Target, a gammaproteobacterial nucleotidyltransferase substrate binding protein of the HI0074 family: MPLDEQKYIALTDDEVEHIDQFLFRFSKLQDSMGQKLFKSILMFLEEDVEDKPFIDILNQLEKLHLIESANDWRTLREDRNELAHQYENEPEPMSAAINRVYERRELLVAIYHRLKSAYSKANGVDS

Starting nanobody: QVQLQESGGGLVQAGSSLRLACAATGSTSNISSMGWYRQAPGKQRGMVAIIILDDFILYADSVKGRFTISRDNAKNTVYLQMNSLKPEDTATYYCHADVQPDDYGKFYLYQYWGQGTQVTVSS

Predicted starting complex, target first:
Amino acid sequence: MPLDEQKYIALTDDEVEHIDQFLFRFSKLQDSMGQKLFKSILMFLEEDVEDKPFIDILNQLEKLHLIESANDWRTLREDRNELAHQYENEPEPMSAAINRVYERRELLVAIYHRLKSAYSKANGVDS
Amino acid sequence: QVQLQESGGGLVQAGSSLRLACAATGSTSNISSMGWYRQAPGKQRGMVAIIILDDFILYADSVKGRFTISRDNAKNTVYLQMNSLKPEDTATYYCHADVQPDDYGKFYLYQYWGQGTQVTVSS
């Protein structure tokens, strides 16, 4: 259910805790994928990843068909950046930032599971 | 802060098995990945096996089918079951962990290393 400002203000302590747990888990998944998983997969596939900018890592993953589109990741990172700004500068209502992350949760999870499936297929085909 | 302590190394004969353990202590709720690297004398430290987000498991080709990584989340401990050991598996094995910052404004992971445990496989 999308939050508006009235629903956000009316949240109980338990509901706030569940939202915080969601945001933490979403951020953990996304940050771990971007900072560790993408590069690690390429390293285990014996691709050269040393000193490459992140966009080159995404483009290589797309070229190898491990992700469908580097552009999907950019969209998720923009949504993650908006959430980070709410904690620092508050450029928009917190409820809107939470709703945007919630709407993108399925995309993030789909990228993760697609990557896991595609890695298993590519690794098995190469052996 | 996270501290990593490896155990289970030793001297064994080829064909034997060993099980390494790495226990994480400290601020462990934010650990996002744990795994094992190894370094033989005169060689670069290389990835052996990693669990990312509790269910994405990667193995180096040289150990696939012989090594199994697993994690006990209740104890924040990762294990490396090493079967059918070969002399070329001789190395110092290092535990590694990535830890998510508490601050949503940070996009980096903290990295932590154990002190290493020696595995020596004789023919």

The site was mostly helical. The binder's CDR2 and nearby framework covered a hydrophobic patch around target Leu37, Ile41, Phe44 and Tyr119, while CDR1 and CDR3 met a more polar surface including target Lys28, Asp31, Lys36 and Arg80. Numbering is sequential along each chain, not by an antibody scheme, and all replacements were in the binder. Every structure and outcome here came from computation, not an assay.

## Variant 1

I52L+L58I+F107M was predicted to be very harmful to binding. Binder Ile52 and Leu58 had lain on the hydrophobic patch, and Phe107 against target Arg80, Asn81 and Ala84. The replacements stayed nonpolar, so shape may have mattered, but the variant had no reliable pose to inspect.

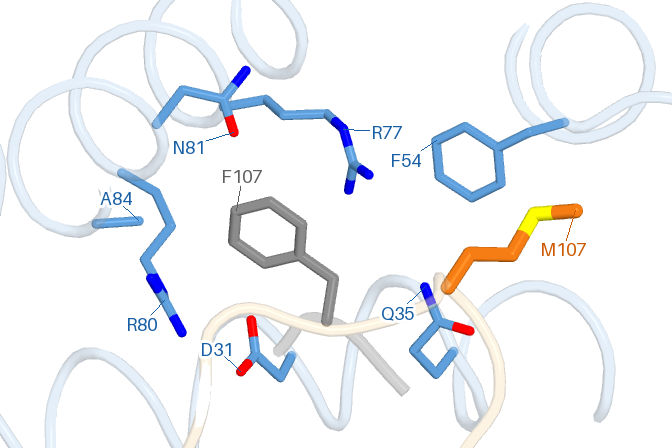
F107M overlaid on the earlier pose near target Arg80, Asn81 and Ala84, with the old side chain gray, the new orange and target residues blue. Here and below, any dashes link polar atoms that lie close in one sampled model; the discussion ignores those that don't recur across predictions.

## Variant 2

I50L+L58I+Y104R was classed as strongly affinity-reducing in the prediction. Binder Ile50 and Leu58 had both touched target Phe44, and Tyr104 had rested on target Leu23, Phe24 and Ser27. Arginine might suit that partly nonpolar spot beside target Arg80 poorly, though no dependable complex emerged.

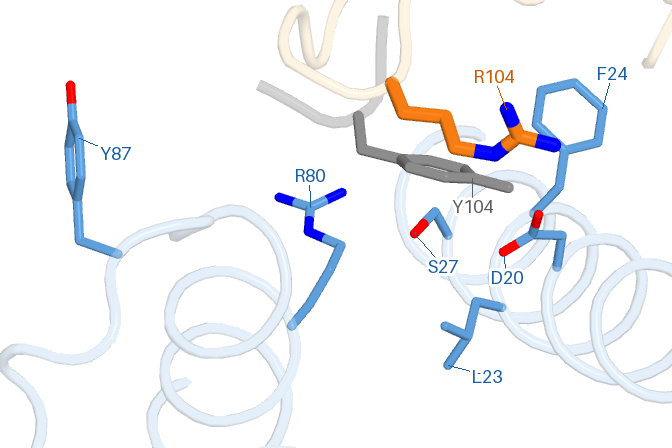
Y104R with target Asp20, Leu23, Phe24 and Arg80.

## Variant 3

With S33D+D98Y+L109D, the binder's predicted engagement was severely impaired. Tyrosine could not reproduce the salt bridge from binder Asp98 to target Lys36, and Leu109, which had leaned on target Gln35, became charged. Either could have hurt; the variant's placement was uncertain.

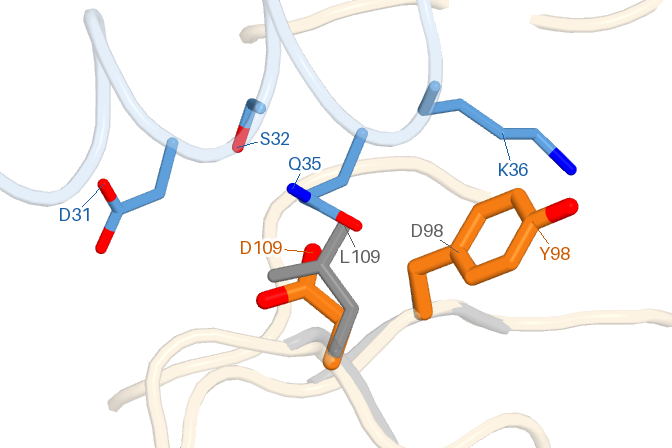
L109D and D98Y overlaid on the earlier pose near target Gln35 and Lys36.

## Variant 4

When F56L+Q100K+F107D was made, predicted binding was better, and this variant became the incumbent. Binder Lys100 turned glutamine's hydrogen bond to target Asp31 into a salt bridge, despite lying near target Arg80. Binder Asp107 gave up phenylalanine's contacts for a salt bridge to target Arg77. The smaller binder Leu56 retained only target Leu37 and Lys116, while binder Tyr59 gained a backbone hydrogen bond to target Tyr119. Charge pairing plausibly helped, but no replacement was tested alone.

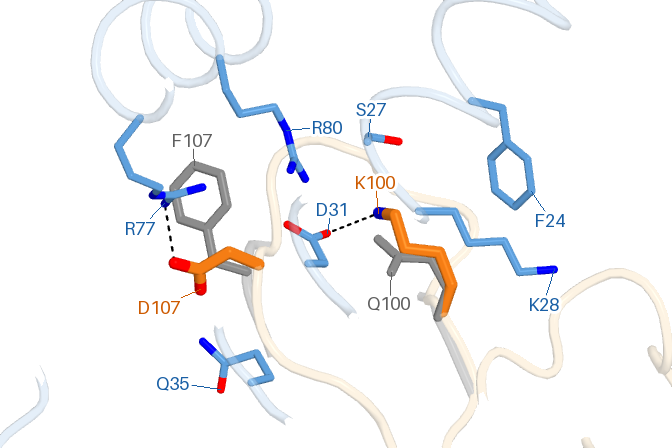
Q100K and F107D with target Asp31, Arg77 and Arg80.

## Variant 5

With I31Q+D98E, the binder was expected to bind far less tightly. Binder Gln31 preserved the backbone hydrogen bond to target Lys28. Binder Glu98 still touched target Lys36 but lost the salt bridge, suggesting that the acid's length mattered as well as its charge. Packing also lapsed between binder Ser32 and target Lys28, and between binder Leu56 and target Leu37, although Leu56 gained target Tyr119.

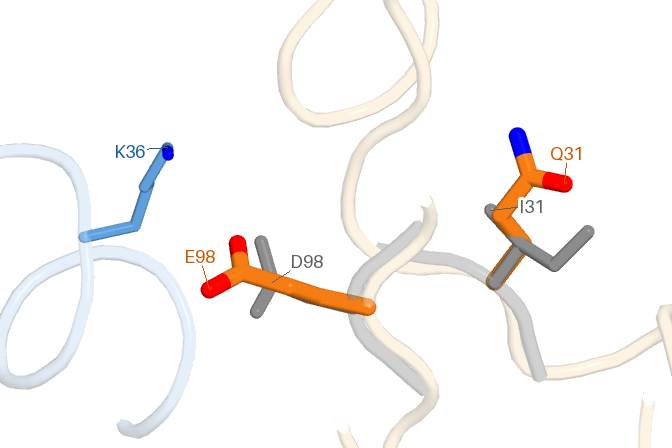
D98E and I31Q with target Lys36.

## Variant 6

For I52P+L53I+Y104N, expected binding was much weaker than the incumbent's, with no trustworthy pose. Binder Ile52 had touched target Leu37, and Leu53 had met target Leu29, Ser32 and Tyr112. Proline followed by a beta-branched residue may have distorted CDR2, and position 104 also lost its ring.

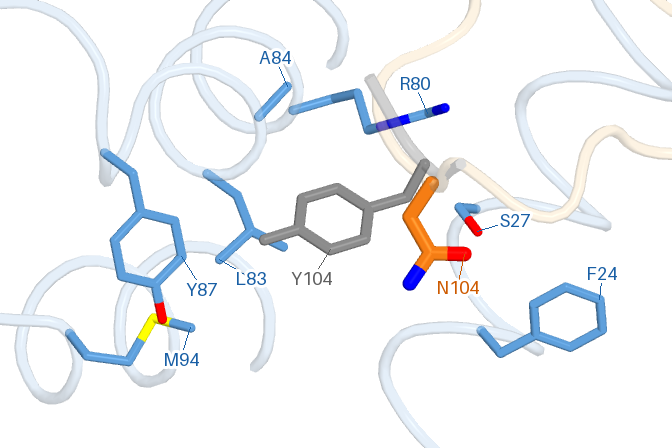
Y104N overlaid on the earlier pose near target Phe24, Ser27 and Arg80.

## Variant 7

K106L+D107G was essentially inconsequential for predicted binding, and the incumbent stayed. Binder position 106 lost its backbone hydrogen bond to target Arg80, and position 107 its salt bridge to target Arg77. Gly107 instead made backbone hydrogen bonds to target Asp31 and Gln35, perhaps in compensation. That salt bridge therefore seemed dispensable.

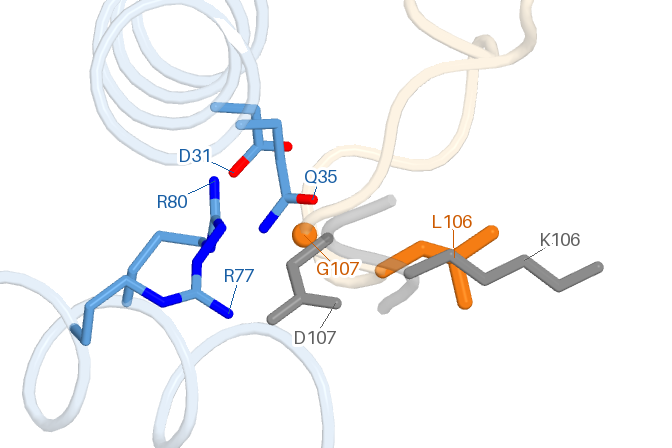
D107G and K106L with target Asp31, Gln35, Arg77 and Arg80.

## Variant 8

S29I+D98R+Y104L was predicted to be sharply affinity-reducing. Binder Ser29 had only grazed target Lys28, but Arg98 put a positive charge where aspartate had paired with target Lys36. Repulsion was a plausible cause, as was losing binder Tyr104; the modelled arrangement was too uncertain to tell.

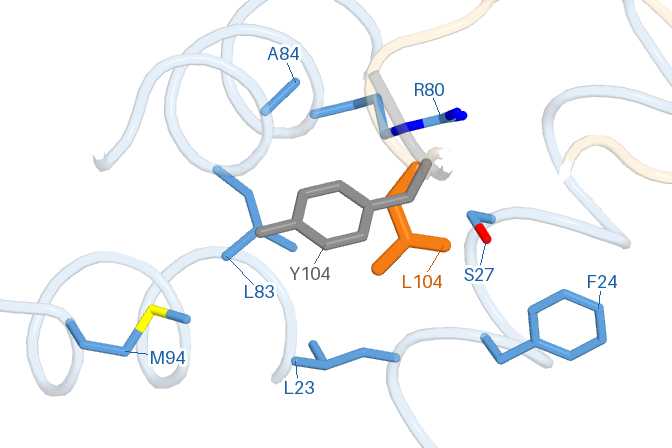
Y104L overlaid on the earlier pose near target Leu23, Phe24 and Arg80.

## Variant 9

Once the binder took on S29I+Y104S+K106R, its computed engagement was impaired. Binder Ile29 remained marginal, and Arg106 kept the backbone hydrogen bond to target Arg80. Binder Ser104 lost tyrosine's backbone bond to that same arginine, making it the likeliest contributor.

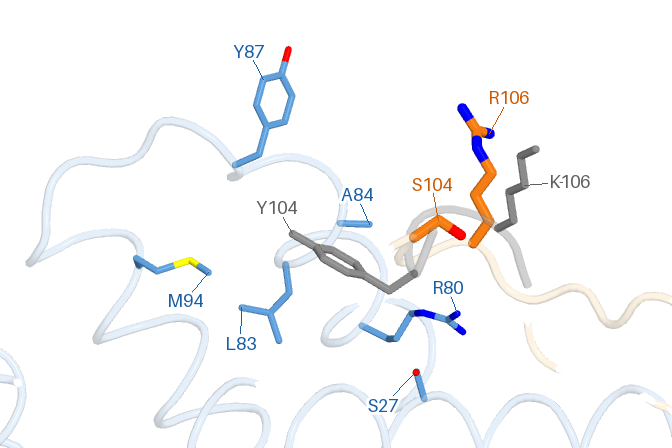
Y104S and K106R with target Arg80, Leu83 and Ala84.

## Variant 10

L56K+P101I made predicted binding much poorer and left the pose unresolved. Binder Leu56 had sat against target Leu37 and Lys116, an unpromising place for another positive charge. Binder Pro101 had scarcely reached target Phe24 but may have shaped CDR3.

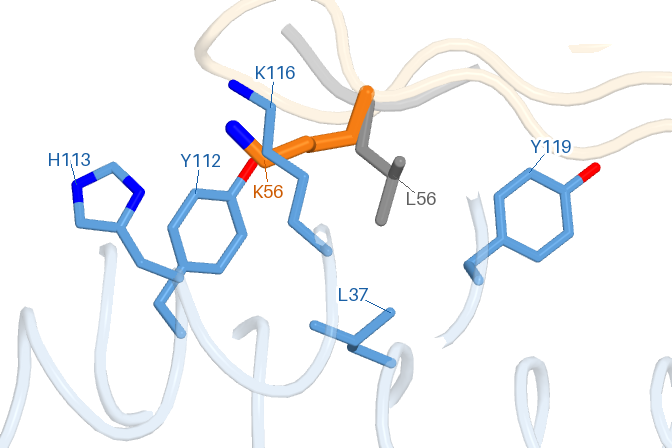
L56K overlaid on the earlier pose near target Leu37 and Lys116.

## Variant 11

With S33G+D55Y, the binder was expected to hold much less tightly. Binder Ser33 had only brushed target Lys36, whereas Asp55 had hydrogen-bonded to target Tyr112 and formed a salt bridge with target Lys116. Losing that charge was a likely explanation, though no credible complex was obtained.

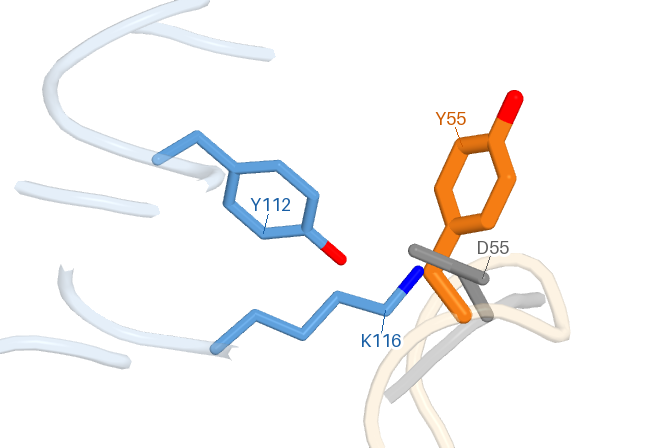
D55Y overlaid on the earlier pose near target Tyr112 and Lys116.

## Variant 12

For L53R+L56F, predicted binding fell far below the incumbent's, and the pose was unreliable. Binder Phe56 had been accommodated in the starting design, so suspicion fell more on Arg53. It brought a long, charged side chain where leucine had nestled against target Leu29, Ser32 and Tyr112.

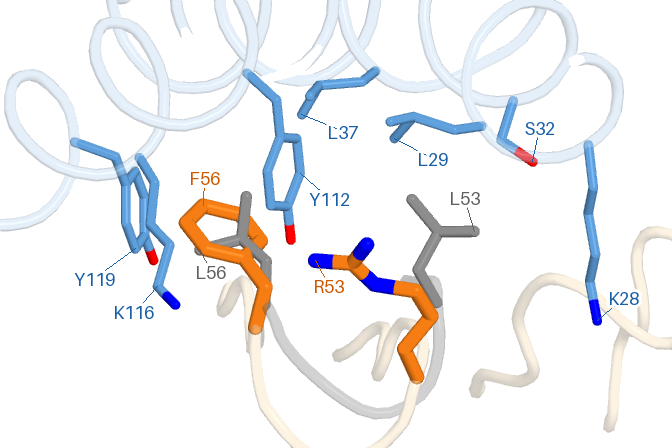
L56F and L53R overlaid on the earlier pose near target Leu29, Leu37 and Tyr112.

## Variant 13

I52Y+I57L+D107Y was highly detrimental to modelled binding. Binder Ile57 had been peripheral, and the bridge from Asp107 to target Arg77 had already proved expendable in another variant. Binder Tyr52 may have crowded target Leu37, but no convincing pose was available to confirm this.

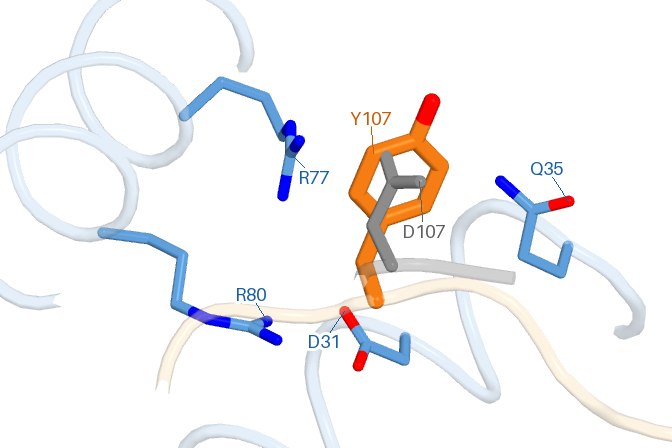
D107Y overlaid on the earlier pose near target Arg77 and Arg80.

## Variant 14

L58M+G105L was classed as strongly affinity-enhancing in the prediction, and this variant became the incumbent. In the previous incumbent, binder Leu58 had packed only on target Tyr119; the longer, flexible methionine also reached target Leu37, Ser40, Ile41 and Phe44. Binder Gly105 had hardly met target Ala84, whereas leucine covered target Leu83, Ala84 and Tyr87. Binder Tyr104 also gained a hydrogen bond to target Asp20. Added nonpolar burial at both spots probably outweighed small packing losses at binder Leu53 and Lys100, though the replacements' shares could not be separated.

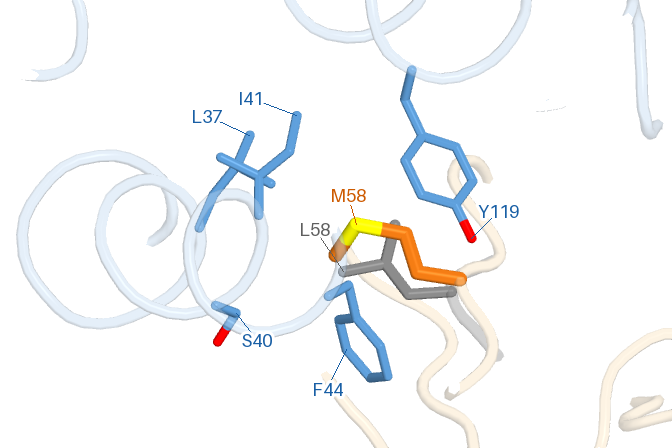
L58M with target Leu37, Ser40, Ile41, Phe44 and Tyr119.

## Variant 15

With L53M+Y104E, the binder's engagement was predicted to be impaired. Binder Met53 traded target Tyr112 for Leu29. Binder Glu104 kept the backbone bond to target Arg80 but lost the hydrogen bond to target Asp20 and the packing on target Leu23, Phe24 and Leu83. An acid probably made a poor substitute for a ring on this largely nonpolar surface beside an aspartate.

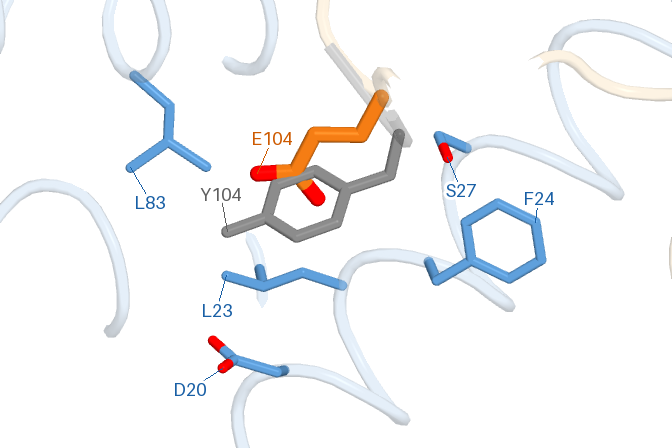
Y104E with target Asp20, Leu23, Phe24 and Leu83.

## Variant 16

When L53T+L56Y+L109D was made, expected binding was far poorer, and the binder could not be placed with confidence. Binder Thr53 offered less nonpolar surface to target Tyr112, and Tyr56 added bulk near target Leu37. Binder Asp109 put an acid where leucine had touched target Asp31 and Gln35, possibly causing repulsion.

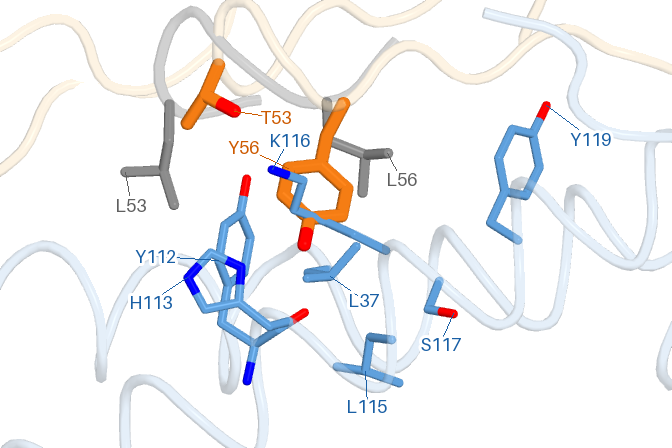
L56Y and L53T overlaid on the earlier pose near target Leu37, Tyr112 and Lys116.

## What the predictions favored

The best design was variant 14, carrying F56L+L58M+Q100K+G105L+F107D. It had a confident modelled interface and was predicted to bind far better than the starting nanobody.

Final sequence: QVQLQESGGGLVQAGSSLRLACAATGSTSNISSMGWYRQAPGKQRGMVAIIILDDLIMYADSVKGRFTISRDNAKNTVYLQMNSLKPEDTATYYCHADVKPDDYLKDYLYQYWGQGTQVTVSS

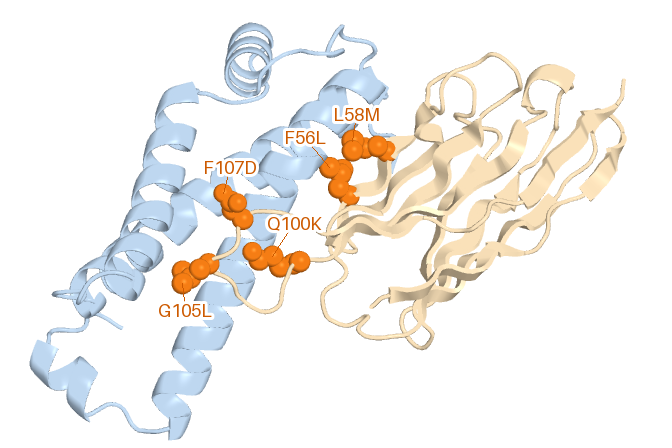
The final complex, with the target pale blue, the binder pale orange and side chains differing from the start as orange spheres.

Because replacements always came in groups, these preferences were inferences. The predictions favored nonpolar cover on two target patches. Binder Met47, Ile50, Ile52, Leu56 and Met58 covered the one around target Leu37 and Phe44, with binder Leu53 alongside on target Tyr112. Binder Tyr104 and Leu105 covered the other, formed by target Leu23, Phe24, Leu83 and Tyr87.

They also favored matched charges: binder Asp55 with target Lys116, the short binder Asp98 with target Lys36, and binder Lys100 with target Asp31. Binder positions 106 and 107 appeared more forgiving.

Every variant that replaced binder Ile52, Leu53, Asp55, Asp98 or Tyr104 fared worse. The predictions likewise argued against positive charge at binder positions 53, 56 or 98, and against an acid at 104 or 109.